# Antibody Fv variants against the MgtE N-terminal domain

The target was the magnesium transporter MgtE N-terminal domain-containing protein from Brachyspira.

Target sequence: MLKELLLPEIEDLIEQNQWEDISEILSLWQEAETADLITSIKKNEDKINIFKTLPKEYSIKVFPELVSIDQEHIIESMTDDEKKRIT

Starting Fv, numbered sequentially along each chain: VH: QVQLVQSGAEVKETGESLNISCKVSGNNSTISSISWVRQMPGNGLEWMGRIYARRDVTNYRPSFQGHVTISADKSTSTAYLQWRSLKASDTAMYYCARLLLVRDPDVGFNLIFDIWGQGTMVTVSS VL: EIVMTQSPLTLPVTPGAPASISCRSSQSLVYGGGLNYLDWYLQKPGQSPQLLIYLASNRFSGVPDRFSGSGSGTDFTLKISRVEAEDVGVYYCMQTLSGIDFGQGTRLEIK

Predicted starting complex, target first:
Amino acid sequence: MLKELLLPEIEDLIEQNQWEDISEILSLWQEAETADLITSIKKNEDKINIFKTLPKEYSIKVFPELVSIDQEHIIESMTDDEKKRIT
Amino acid sequence: QVQLVQSGAEVKETGESLNISCKVSGNNSTISSISWVRQMPGNGLEWMGRIYARRDVTNYRPSFQGHVTISADKSTSTAYLQWRSLKASDTAMYYCARLLLVRDPDVGFNLIFDIWGQGTMVTVSS
Amino acid sequence: EIVMTQSPLTLPVTPGAPASISCRSSQSLVYGGGLNYLDWYLQKPGQSPQLLIYLASNRFSGVPDRFSGSGSGTDFTLKISRVEAEDVGVYYCMQTLSGIDFGQGTRLEIK
């Protein structure tokens, strides 16, 4: 899988806070694979930053693929308007 | 301006160990993602594996897993390909190549080999 | 691992004539946004390989426009509109979707 060879590249982008670059890469992936990547990230803050930077139409499709705990953390980070878009 | 400079040709016997090198040189050269590619005499290219040196992540083609070791030394910007015990079938040209993530907003993302070393010929006699 | 099959294996061409090289993969190379993870490399005699085409149809920097790539899914083609003497060598397709696999190569020769 292309994902395996890209994983260390993406981890470096996370360390550099390059959220837009990550979003550009991930928005081309199948939504379930993006959700799997988010699951593998250790810090909840990084999960939230990636998700919030994804294109809105794409993120609506990614959200249901996330594990429940990640959904909860992401929802806790949102305004009421943001929550309406994904529910 | 970045170049990959490989160690010289090797003539070895079956059962000997070998370590060949690939040094990244040039302006502000830092080792990145380096792959090894085998070309057996009269044959095509075969990807063996890569190291992403900054995160010390190694990925092998399954057929090479356990048969060679790929490593890097960040302080010298050098990648290595190592055999514990050479076989006659290891006779080949070995290239190192930089695996680069190309990010083009108009086209997309891909991994390419943009810079190649000059090759190291390894000859293993029985 | 994905098996990459090229044809022909040897391609003799008259200078100035067109050339066409086929590459077939054992699995679809389409992923995310309809992109095809197929590249083309040239290894000239006595040289290391060099990139020609990435993502099926995009010329790498400095590659002449007589080279073009096309195809989708499992079937891909590299075309040279007018072969020149400097085009002699072995052409490889390569996939990057699942690991890295090269085709067996197509040797382009001048008649």
């Amino acid at each position: 899988m292309l994902k395996e060879l890209l994983l260390p590249e993406i981890e470096d982008l996370i360390e550099q806070n390059q959220w837009e670059d990550i979003s550009e890469i991930l928005s081309l992936w199948q939504e379930a694979e993006t959700a799997d990547l988010i699951t593998s990230i250790k810090k909840n803050e990084d999960k939230i930053n990636i998700f919030k930077t994804l294109p809105k139409e794409y993120s609506i499709k990614v959200f249901p693929e996330l594990v429940s705990i990640d959904q909860e953390h992401i929802i806790e980070s949102m305004t009421d308007d943001e929550k309406k878009r994904i529910t | 301006q970045v170049q990959l400079v490989q160690s010289g040709a090797e003539v070895k016997e079956t059962g000997e160990s070998l370590n060949i090198s690939c040094k990244v040189s040039g302006n502000n050269s830092t080792i990145s993602s380096i792959s090894w590619v085998r070309q057996m005499p009269g044959n095509g290219l075969e990807w063996m594996g890569r190291i992403y040196a900054r995160r010390d992540v190694t990925n092998y083609r399954p057929s090479f897993q356990g048969h060679v070791t790929i490593s890097a030394d960040k302080s010298t910007s050098t990648a290595y390909l190592q055999w514990r015990s050479l076989k006659a079938s290891d006779t080949a040209m070995y290239y190192c190549a930089r695996l680069l993530l190309v990010r083009d907003p108009d086209v997309g993302f891909n991994l390419i080999f943009d810079i190649w070393g000059q090759g190291t010929m390894v000859t293993v006699s029985s | 691992e994905i098996v990459m099959t090229q044809s022909p294996l040897t391609l003799p061409v008259t200078p100035g004539a067109p050339a066409s090289i086929s590459c077939r993969s054992s699995q679809s190379l389409v992923y995310g946004g309809g992109l095809n993870y197929l590249d083309w490399y040239l290894q000239k005699p006595g040289q290391s390989p060099q990139l020609l085409i990435y993502l099926a149809s995009n010329r790498f920097s400095g590659v002449p426009d007589r080279f073009s790539g096309s195809g989708s899914g499992t079937d891909f083609t590299l075309k040279i509109s007018r072969v020149e003497a400097e085009d002699v060598g072995v052409y490889y397709c390569m996939q990057t979707l699942s690991g890295i696999d090269f085709g067996q190569g197509t040797r382009l020769e001048i008649k």

All structures and effects described here came from computational prediction and may not reflect real binding.

## VH Tyr52Trp and Leu111Arg, VL Thr96Gly and Gly99Ser

VH Tyr52, in CDR-H2, lay against target Pro8 and hydrogen-bonded to Glu9 and Asp12. VH Leu111, in CDR-H3, met target Leu5 and Leu6, while both CDR-L3 residues grazed the target's N-terminus. Compared with the starting design, the first reference, this variant showed a large predicted loss of affinity. No reliable pose emerged, though a charge beside two leucines was plausibly costly.

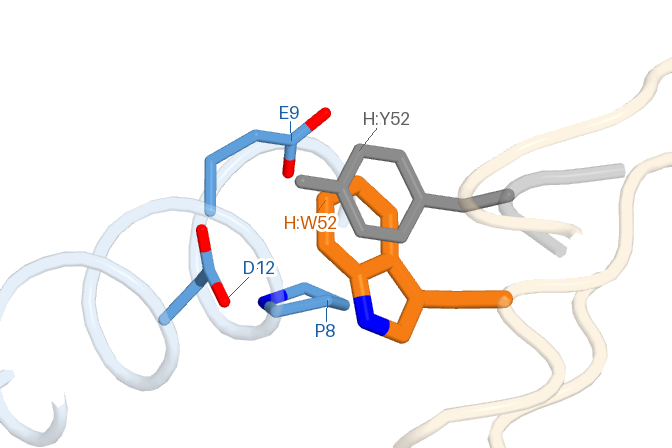
VH Tyr52Trp with target Pro8, Glu9 and Asp12, showing the old side chain in gray, the new in orange and the target in blue. Only one of the repeated predictions is pictured each time, with dashes for its possible hydrogen bonds; a bond that most other predictions lack is treated as absent in the text.

## VH Ala53Pro and Phe109Tyr

VH Ala53 had no stable contact, and VH Phe109, in CDR-H3, rested on target Ile25 and Leu28. Next to the reference, the variant was predicted to bind about equally well. The tyrosine met target Glu24 and Ile25, apparently trading one contact for another, and the proline made none. Neither was kept.

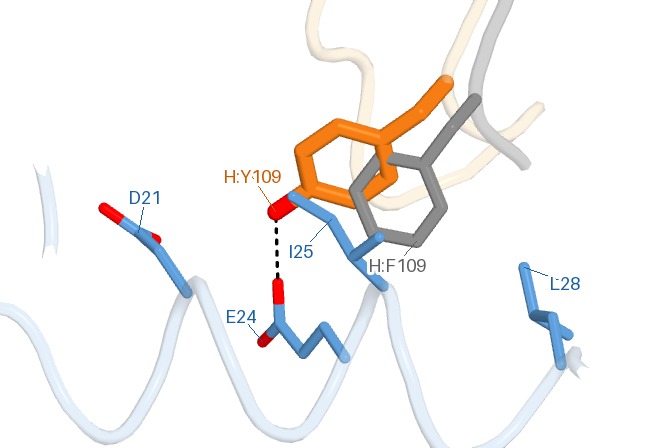
VH Phe109Tyr with target Asp21, Glu24, Ile25 and Leu28.

## VH Arg50Pro, Tyr52Asp and Leu111Ile

VH Arg50, in CDR-H2, hydrogen-bonded to the backbone of target Leu5, near the patches covered by VH Tyr52 and Leu111. With these replacements, predicted binding was severely compromised. The pose shifted: isoleucine held both target leucines, but proline lost contact and aspartate retained only Pro8. An acid probably suited the neighboring target carboxylates poorly.

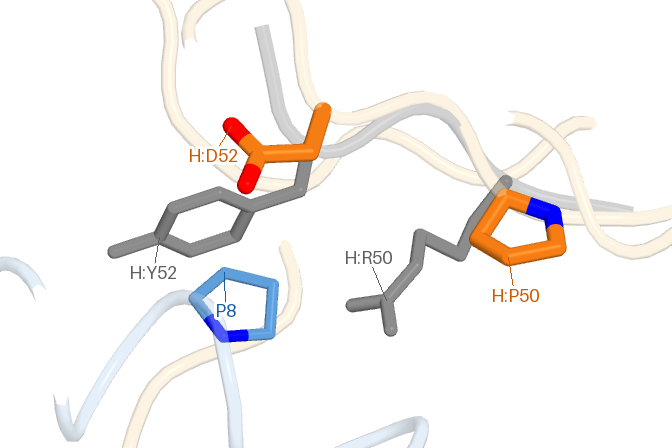
VH Tyr52Asp and Arg50Pro with target Pro8, the old binder overlaid on the new pose.

## VH Tyr52Gly and Leu101Arg, VL Tyr31Trp

Besides VH Tyr52, this variant changed VH Leu101, a CDR-H3 contact for target Leu6 and Glu9, and VL Tyr31, which lay on target Trp29 from CDR-L1 and hydrogen-bonded to Glu33 and the Gln30 backbone. Predicted affinity fell below the reference. In a shifted pose, arginine paired with target Glu9, but both tyrosines' hydrogen bonds vanished, perhaps outweighing the new salt bridge.

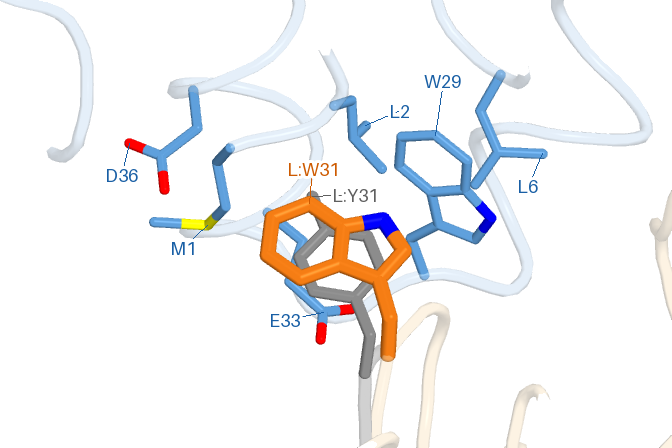
VL Tyr31Trp with target Leu2, Trp29, Glu33 and neighbors, the old binder overlaid on the new pose.

## VH Tyr52His, Leu101Glu, Phe109Asn and Leu111Trp

Together, these residues covered the target from Leu5 to Asp12 and at Ile25 and Leu28. The variant was predicted to bind worse than the reference. Histidine kept the bond to target Asp12, glutamate moved to Ile25, tryptophan left Leu5, and asparagine only skimmed the surface. Poorer hydrophobic coverage was a likely cause.

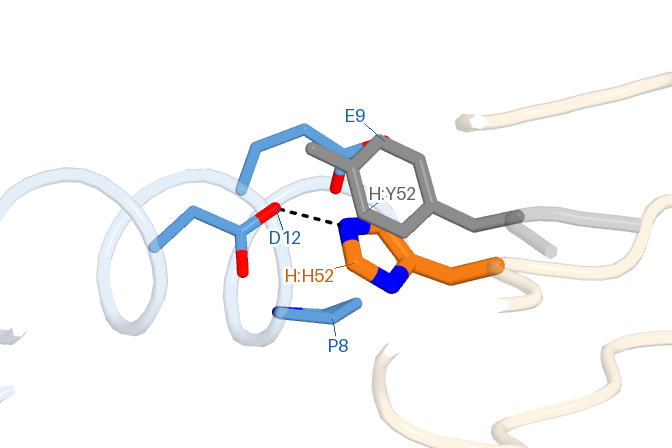
VH Tyr52His with target Pro8, Glu9 and Asp12.

## VH Arg55Ser, Arg103Met and Phe109Leu, VL Tyr31Ser

VH Arg55, in CDR-H2, formed salt bridges with target Glu11, Asp12 and Glu15, and VH Arg103, in CDR-H3, with Asp21. VH Phe109 and VL Tyr31 supplied aromatic packing. Replacing all four greatly weakened predicted binding. Methionine and leucine both found target Ile25, but the serines hardly reached the target, so lost packing and charge pairing may both have mattered.

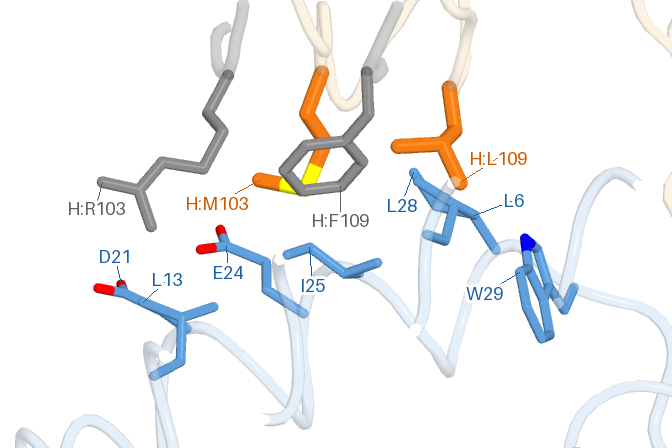
VH Phe109Leu and Arg103Met with target Asp21, Ile25, Leu28, Trp29 and neighbors.

## VH Asn59Trp, VL Tyr37Phe, Thr96Asn and Leu97Ile

VH Asn59, in CDR-H2, touched target Leu5. At target Leu2, VL Tyr37 packed from CDR-L1, VL Thr96 brushed past and VL Leu97 made a backbone hydrogen bond. The variant lost predicted affinity relative to the reference. The Leu2 contacts survived, but tryptophan moved onto target Pro8, perhaps displacing VH Val57, and VL Tyr31 lost its bond to target Gln30.

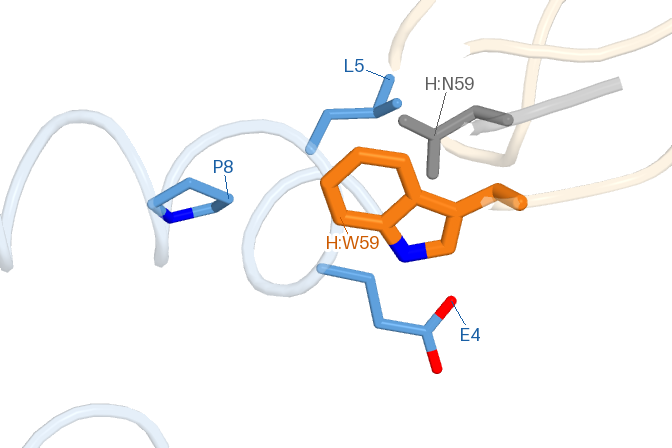
VH Asn59Trp with target Glu4, Leu5 and Pro8.

## VH Asn28Ser, Asp56Asn, Asp104Asn and Phe109Tyr

Of these residues, spread across the VH CDRs, only Phe109 steadily touched the target, at Ile25 and Leu28. The variant was predicted to bind better and became the reference. The tyrosine now hydrogen-bonded to target Asp21 and Glu24, VH Ile31 reached Glu9 and Leu13, and VH Arg50 paired with Glu9. Since Phe109Tyr had brought no gain alongside Ala53Pro, removing two negative charges facing an acidic target may have contributed.

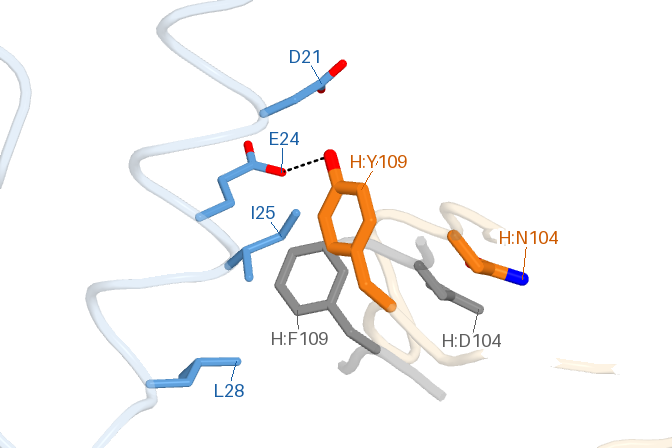
VH Phe109Tyr and Asp104Asn with target Asp21, Glu24, Ile25 and Leu28.

## VH Val57Asp, VL Leu35Ile and Phe60Ala

VH Val57, in CDR-H2, sat on target Pro8; VL Leu35, in CDR-L1, grazed target Leu28; and VL Phe60, in CDR-L2, had no lasting contact. These replacements compromised predicted binding. Isoleucine settled on target Leu28 and aspartate stayed on Pro8, but VH Ile31 lost its contacts. The added acid was probably unwelcome on this surface.

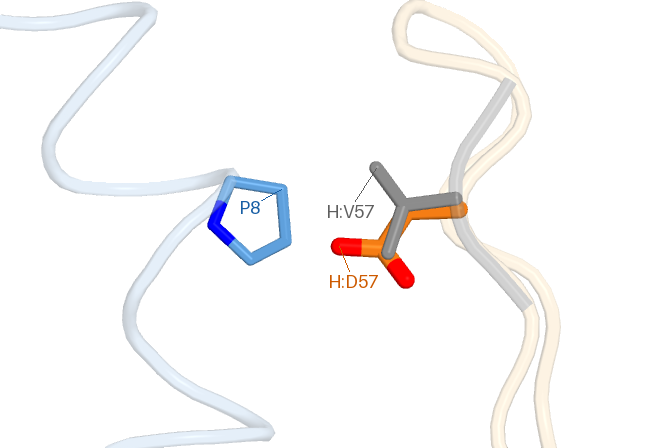
VH Val57Asp with target Pro8.

## VH Arg54Lys, Asn59Pro and Tyr109Arg

VH Arg54, in CDR-H2, paired with target Asp12 and Glu15, VH Asn59 touched Leu5, and VH Tyr109 bonded to Asp21 and Glu24. Predicted affinity dropped far below the reference, although both new bases formed salt bridges with those acids. Proline lost contact, as did VH Ile31 and framework Trp47, suggesting that charge pairing could not make up for packing.

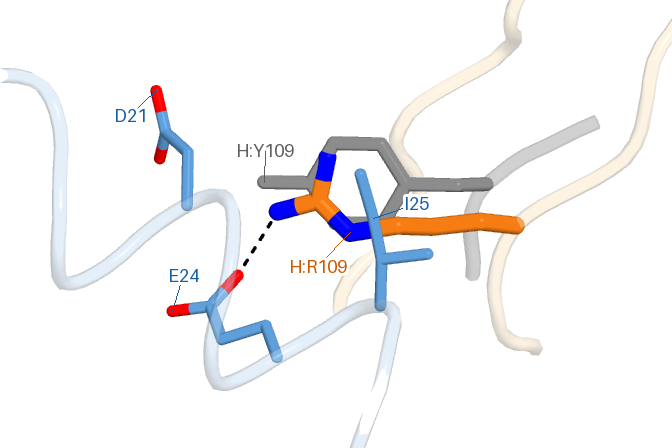
VH Tyr109Arg with target Asp21, Glu24 and Ile25.

## VH Arg55Leu and Asn110Val

VH Arg55 lay across target Pro8, Glu11 and Asp12, with salt bridges to Asp12 and Glu15. VH Asn110, in CDR-H3, made no steady contact. The variant was expected to bind better and became the reference. Leucine preserved the packing without the salt bridges, unlike the earlier serine, so bulk may have mattered more than charge. Valine made no contact but could have contributed indirectly.

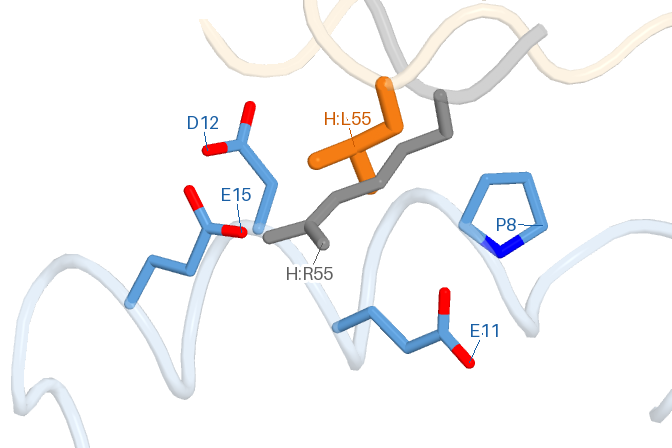
VH Arg55Leu with target Pro8, Glu11, Asp12 and Glu15.

## VH Leu111Gln, VL Tyr31Leu and Tyr37Thr

VH Leu111 covered target Leu5, Leu6 and Glu9. Both VL tyrosines met target Leu2, with Tyr31 also reaching Trp29, Gln30 and Glu33. With these replacements, predicted binding suffered badly. No dependable pose remained to explain it, though much of the cover for the target's N-terminal leucines had been removed.

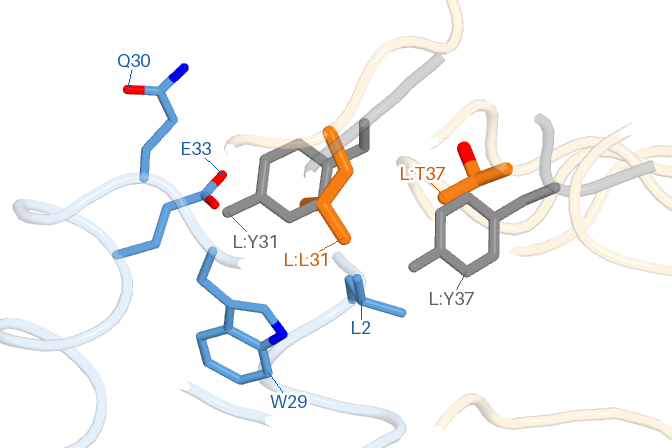
VL Tyr31Leu and Tyr37Thr with target Leu2, Trp29, Gln30 and Glu33.

## VH Ile31Gln and Arg54Tyr, VL Tyr31Asn and Ser98Ile

VH Ile31, in CDR-H1, met target Glu9, Asp12 and Leu13, and VH Arg54 paired with Asp12. VL Tyr31 bonded to the backbone of target Gln30, and VL Ser98, in CDR-L3, to that of Met1. The variant showed a large predicted loss of affinity. The new tyrosine bonded to target Glu15 and isoleucine lay against Met1, but both amides made only glancing contact, probably too little to compensate.

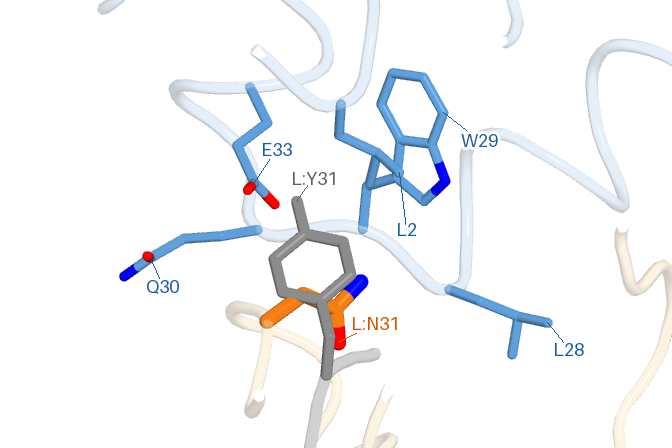
VL Tyr31Asn with target Leu2, Leu28, Trp29, Gln30 and Glu33.

## VH Tyr52Phe, Arg54Val and Leu99Phe

VH Tyr52 and Arg54 both held target Asp12, while VH Leu99, in CDR-H3, brushed Leu5. The variant was predicted to bind far worse than the reference. It docked elsewhere, against target Phe63, Gln71 and Lys83, possibly because neither replacement in CDR-H2 could hydrogen-bond to Asp12 through its side chain.

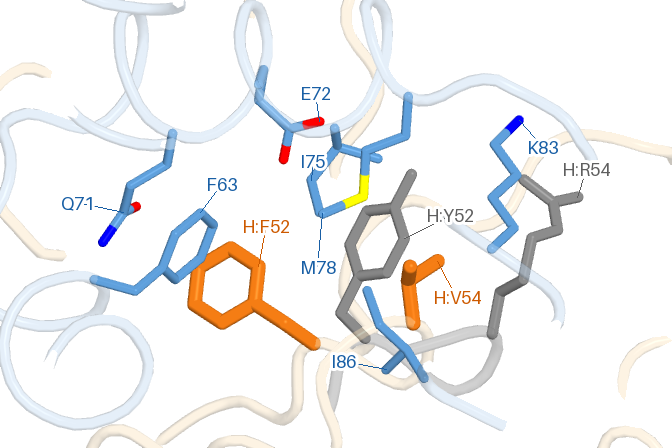
VH Tyr52Phe and Arg54Val with target Phe63, Gln71, Lys83 and neighbors, the old binder overlaid on the new pose.

## VH Val102Phe, VL Val30Leu and Leu35Arg

The valines, in CDR-H3 and CDR-L1, had no stable contacts, and VL Leu35 only grazed target Leu28. These replacements improved predicted binding, and the variant became the reference. Arginine leaned on target Leu28, VL Leu97 packed against Leu2, and VH Arg54 regained Glu15. Added positive charge may have helped, though the other replacements, still out of contact, could have shaped their loops.

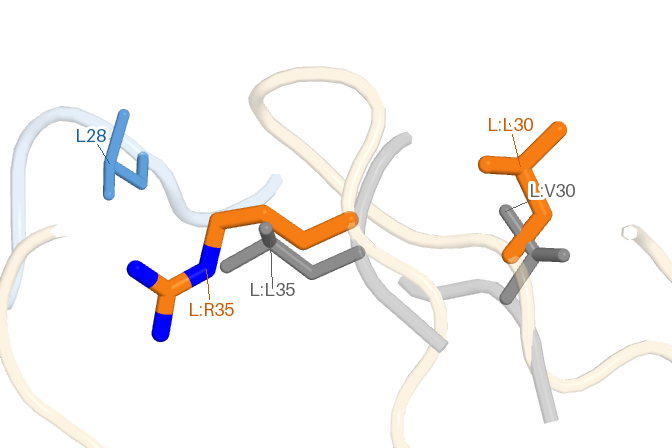
VL Leu35Arg and Val30Leu with target Leu28.

## VH Tyr109Phe, VL Tyr37Phe

VH Tyr109 covered target Asp21, Glu24 and Ile25 and hydrogen-bonded to Asp21, while VL Tyr37 met Leu2. Predicted affinity was essentially unchanged, and the reference stood. Both rings kept their packing, suggesting that the hydroxyls mattered little.

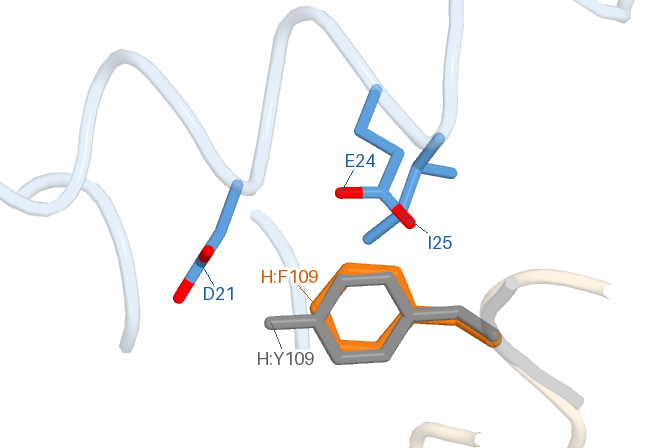
VH Tyr109Phe with target Asp21, Glu24 and Ile25.

## VH Tyr52Asp and Leu111Met, VL Tyr31Ile

VH Tyr52 bonded to target Asp12, VH Leu111 covered Leu5 and Leu6, and VL Tyr31 bonded to Gln30 and Glu33. The variant was predicted to bind far worse than the reference. It had no credible pose, perhaps because both ends of the interface lost a tyrosine anchor.

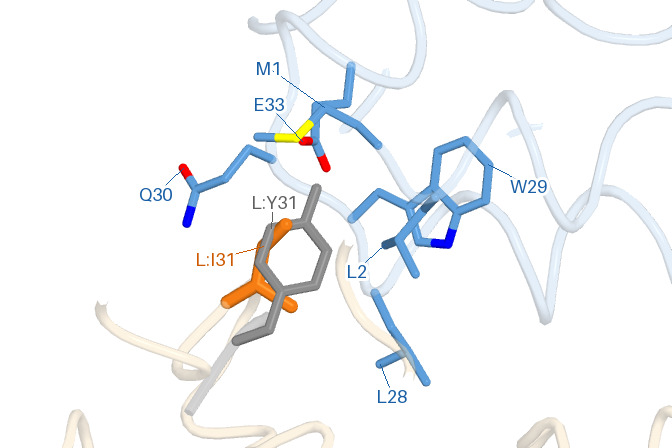
VL Tyr31Ile with target Leu2, Trp29, Gln30, Glu33 and neighbors.

## VH Tyr52Asn and Leu99His, VL Thr96Leu

VH Tyr52 spanned target Pro8, Glu9 and Asp12, whereas VH Leu99 and VL Thr96 only brushed Leu5 and Leu2, respectively. These replacements weakened predicted binding. Asparagine reached only Pro8, histidine made no contact, leucine stayed peripheral, and VH Ile31 came away from the target. The missing ring probably loosened this edge.

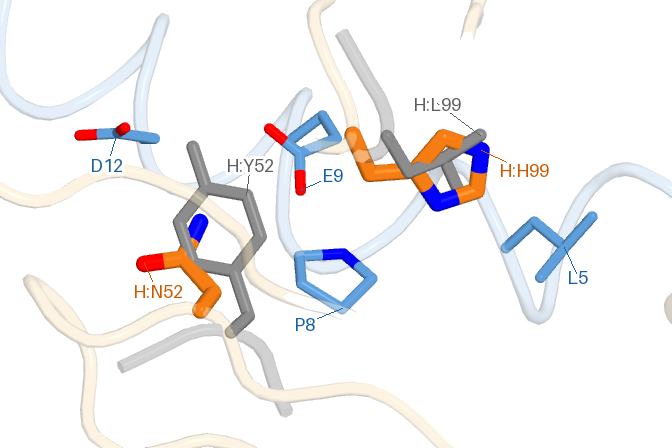
VH Tyr52Asn and Leu99His with target Leu5, Pro8, Glu9 and Asp12.

## The final design and what the target favored

The best design carried VH Asn28Ser, Arg55Leu, Asp56Asn, Val102Phe, Asp104Asn, Phe109Tyr and Asn110Val with VL Val30Leu and Leu35Arg. It had a confidently modelled interface and was predicted to bind far better than the start.

Final Fv: VH: QVQLVQSGAEVKETGESLNISCKVSGNSSTISSISWVRQMPGNGLEWMGRIYARLNVTNYRPSFQGHVTISADKSTSTAYLQWRSLKASDTAMYYCARLLLFRNPDVGYVLIFDIWGQGTMVTVSS VL: EIVMTQSPLTLPVTPGAPASISCRSSQSLLYGGGRNYLDWYLQKPGQSPQLLIYLASNRFSGVPDRFSGSGSGTDFTLKISRVEAEDVGVYYCMQTLSGIDFGQGTRLEIK

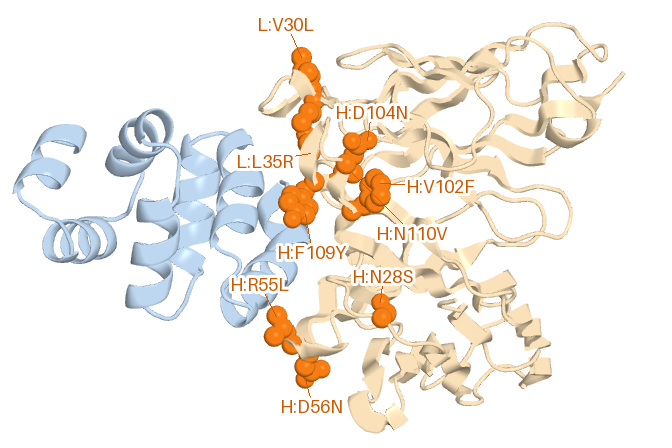
The final complex, target pale blue and binder pale orange, with side chains that differ from the start as orange spheres.

Because replacements always came in groups, each position's role remained an inference. The predictions favored tyrosine at VH 52, over target Pro8, Glu9 and Asp12, and at VL 31, between Trp29, Gln30 and Glu33, along with leucine at VH 111, on target Leu5 and Leu6. Every variant altering any of these fared worse.

Phenylalanine or tyrosine suited VH 109, on target Ile25, and VL 37, on Leu2. Nonpolar packing suited VH 31, 55 and 57. Arginines at VH 50, 54 and 103 met the target's acids, and one at VL 35 was accommodated against Leu28.

Overall, the predictions favored a less acidic binder that kept its rings and hydrophobic cover. They argued against new carboxylates at the interface, proline at VH 50 or 59, small polar residues in place of the anchors, and salt bridges gained at the expense of packing.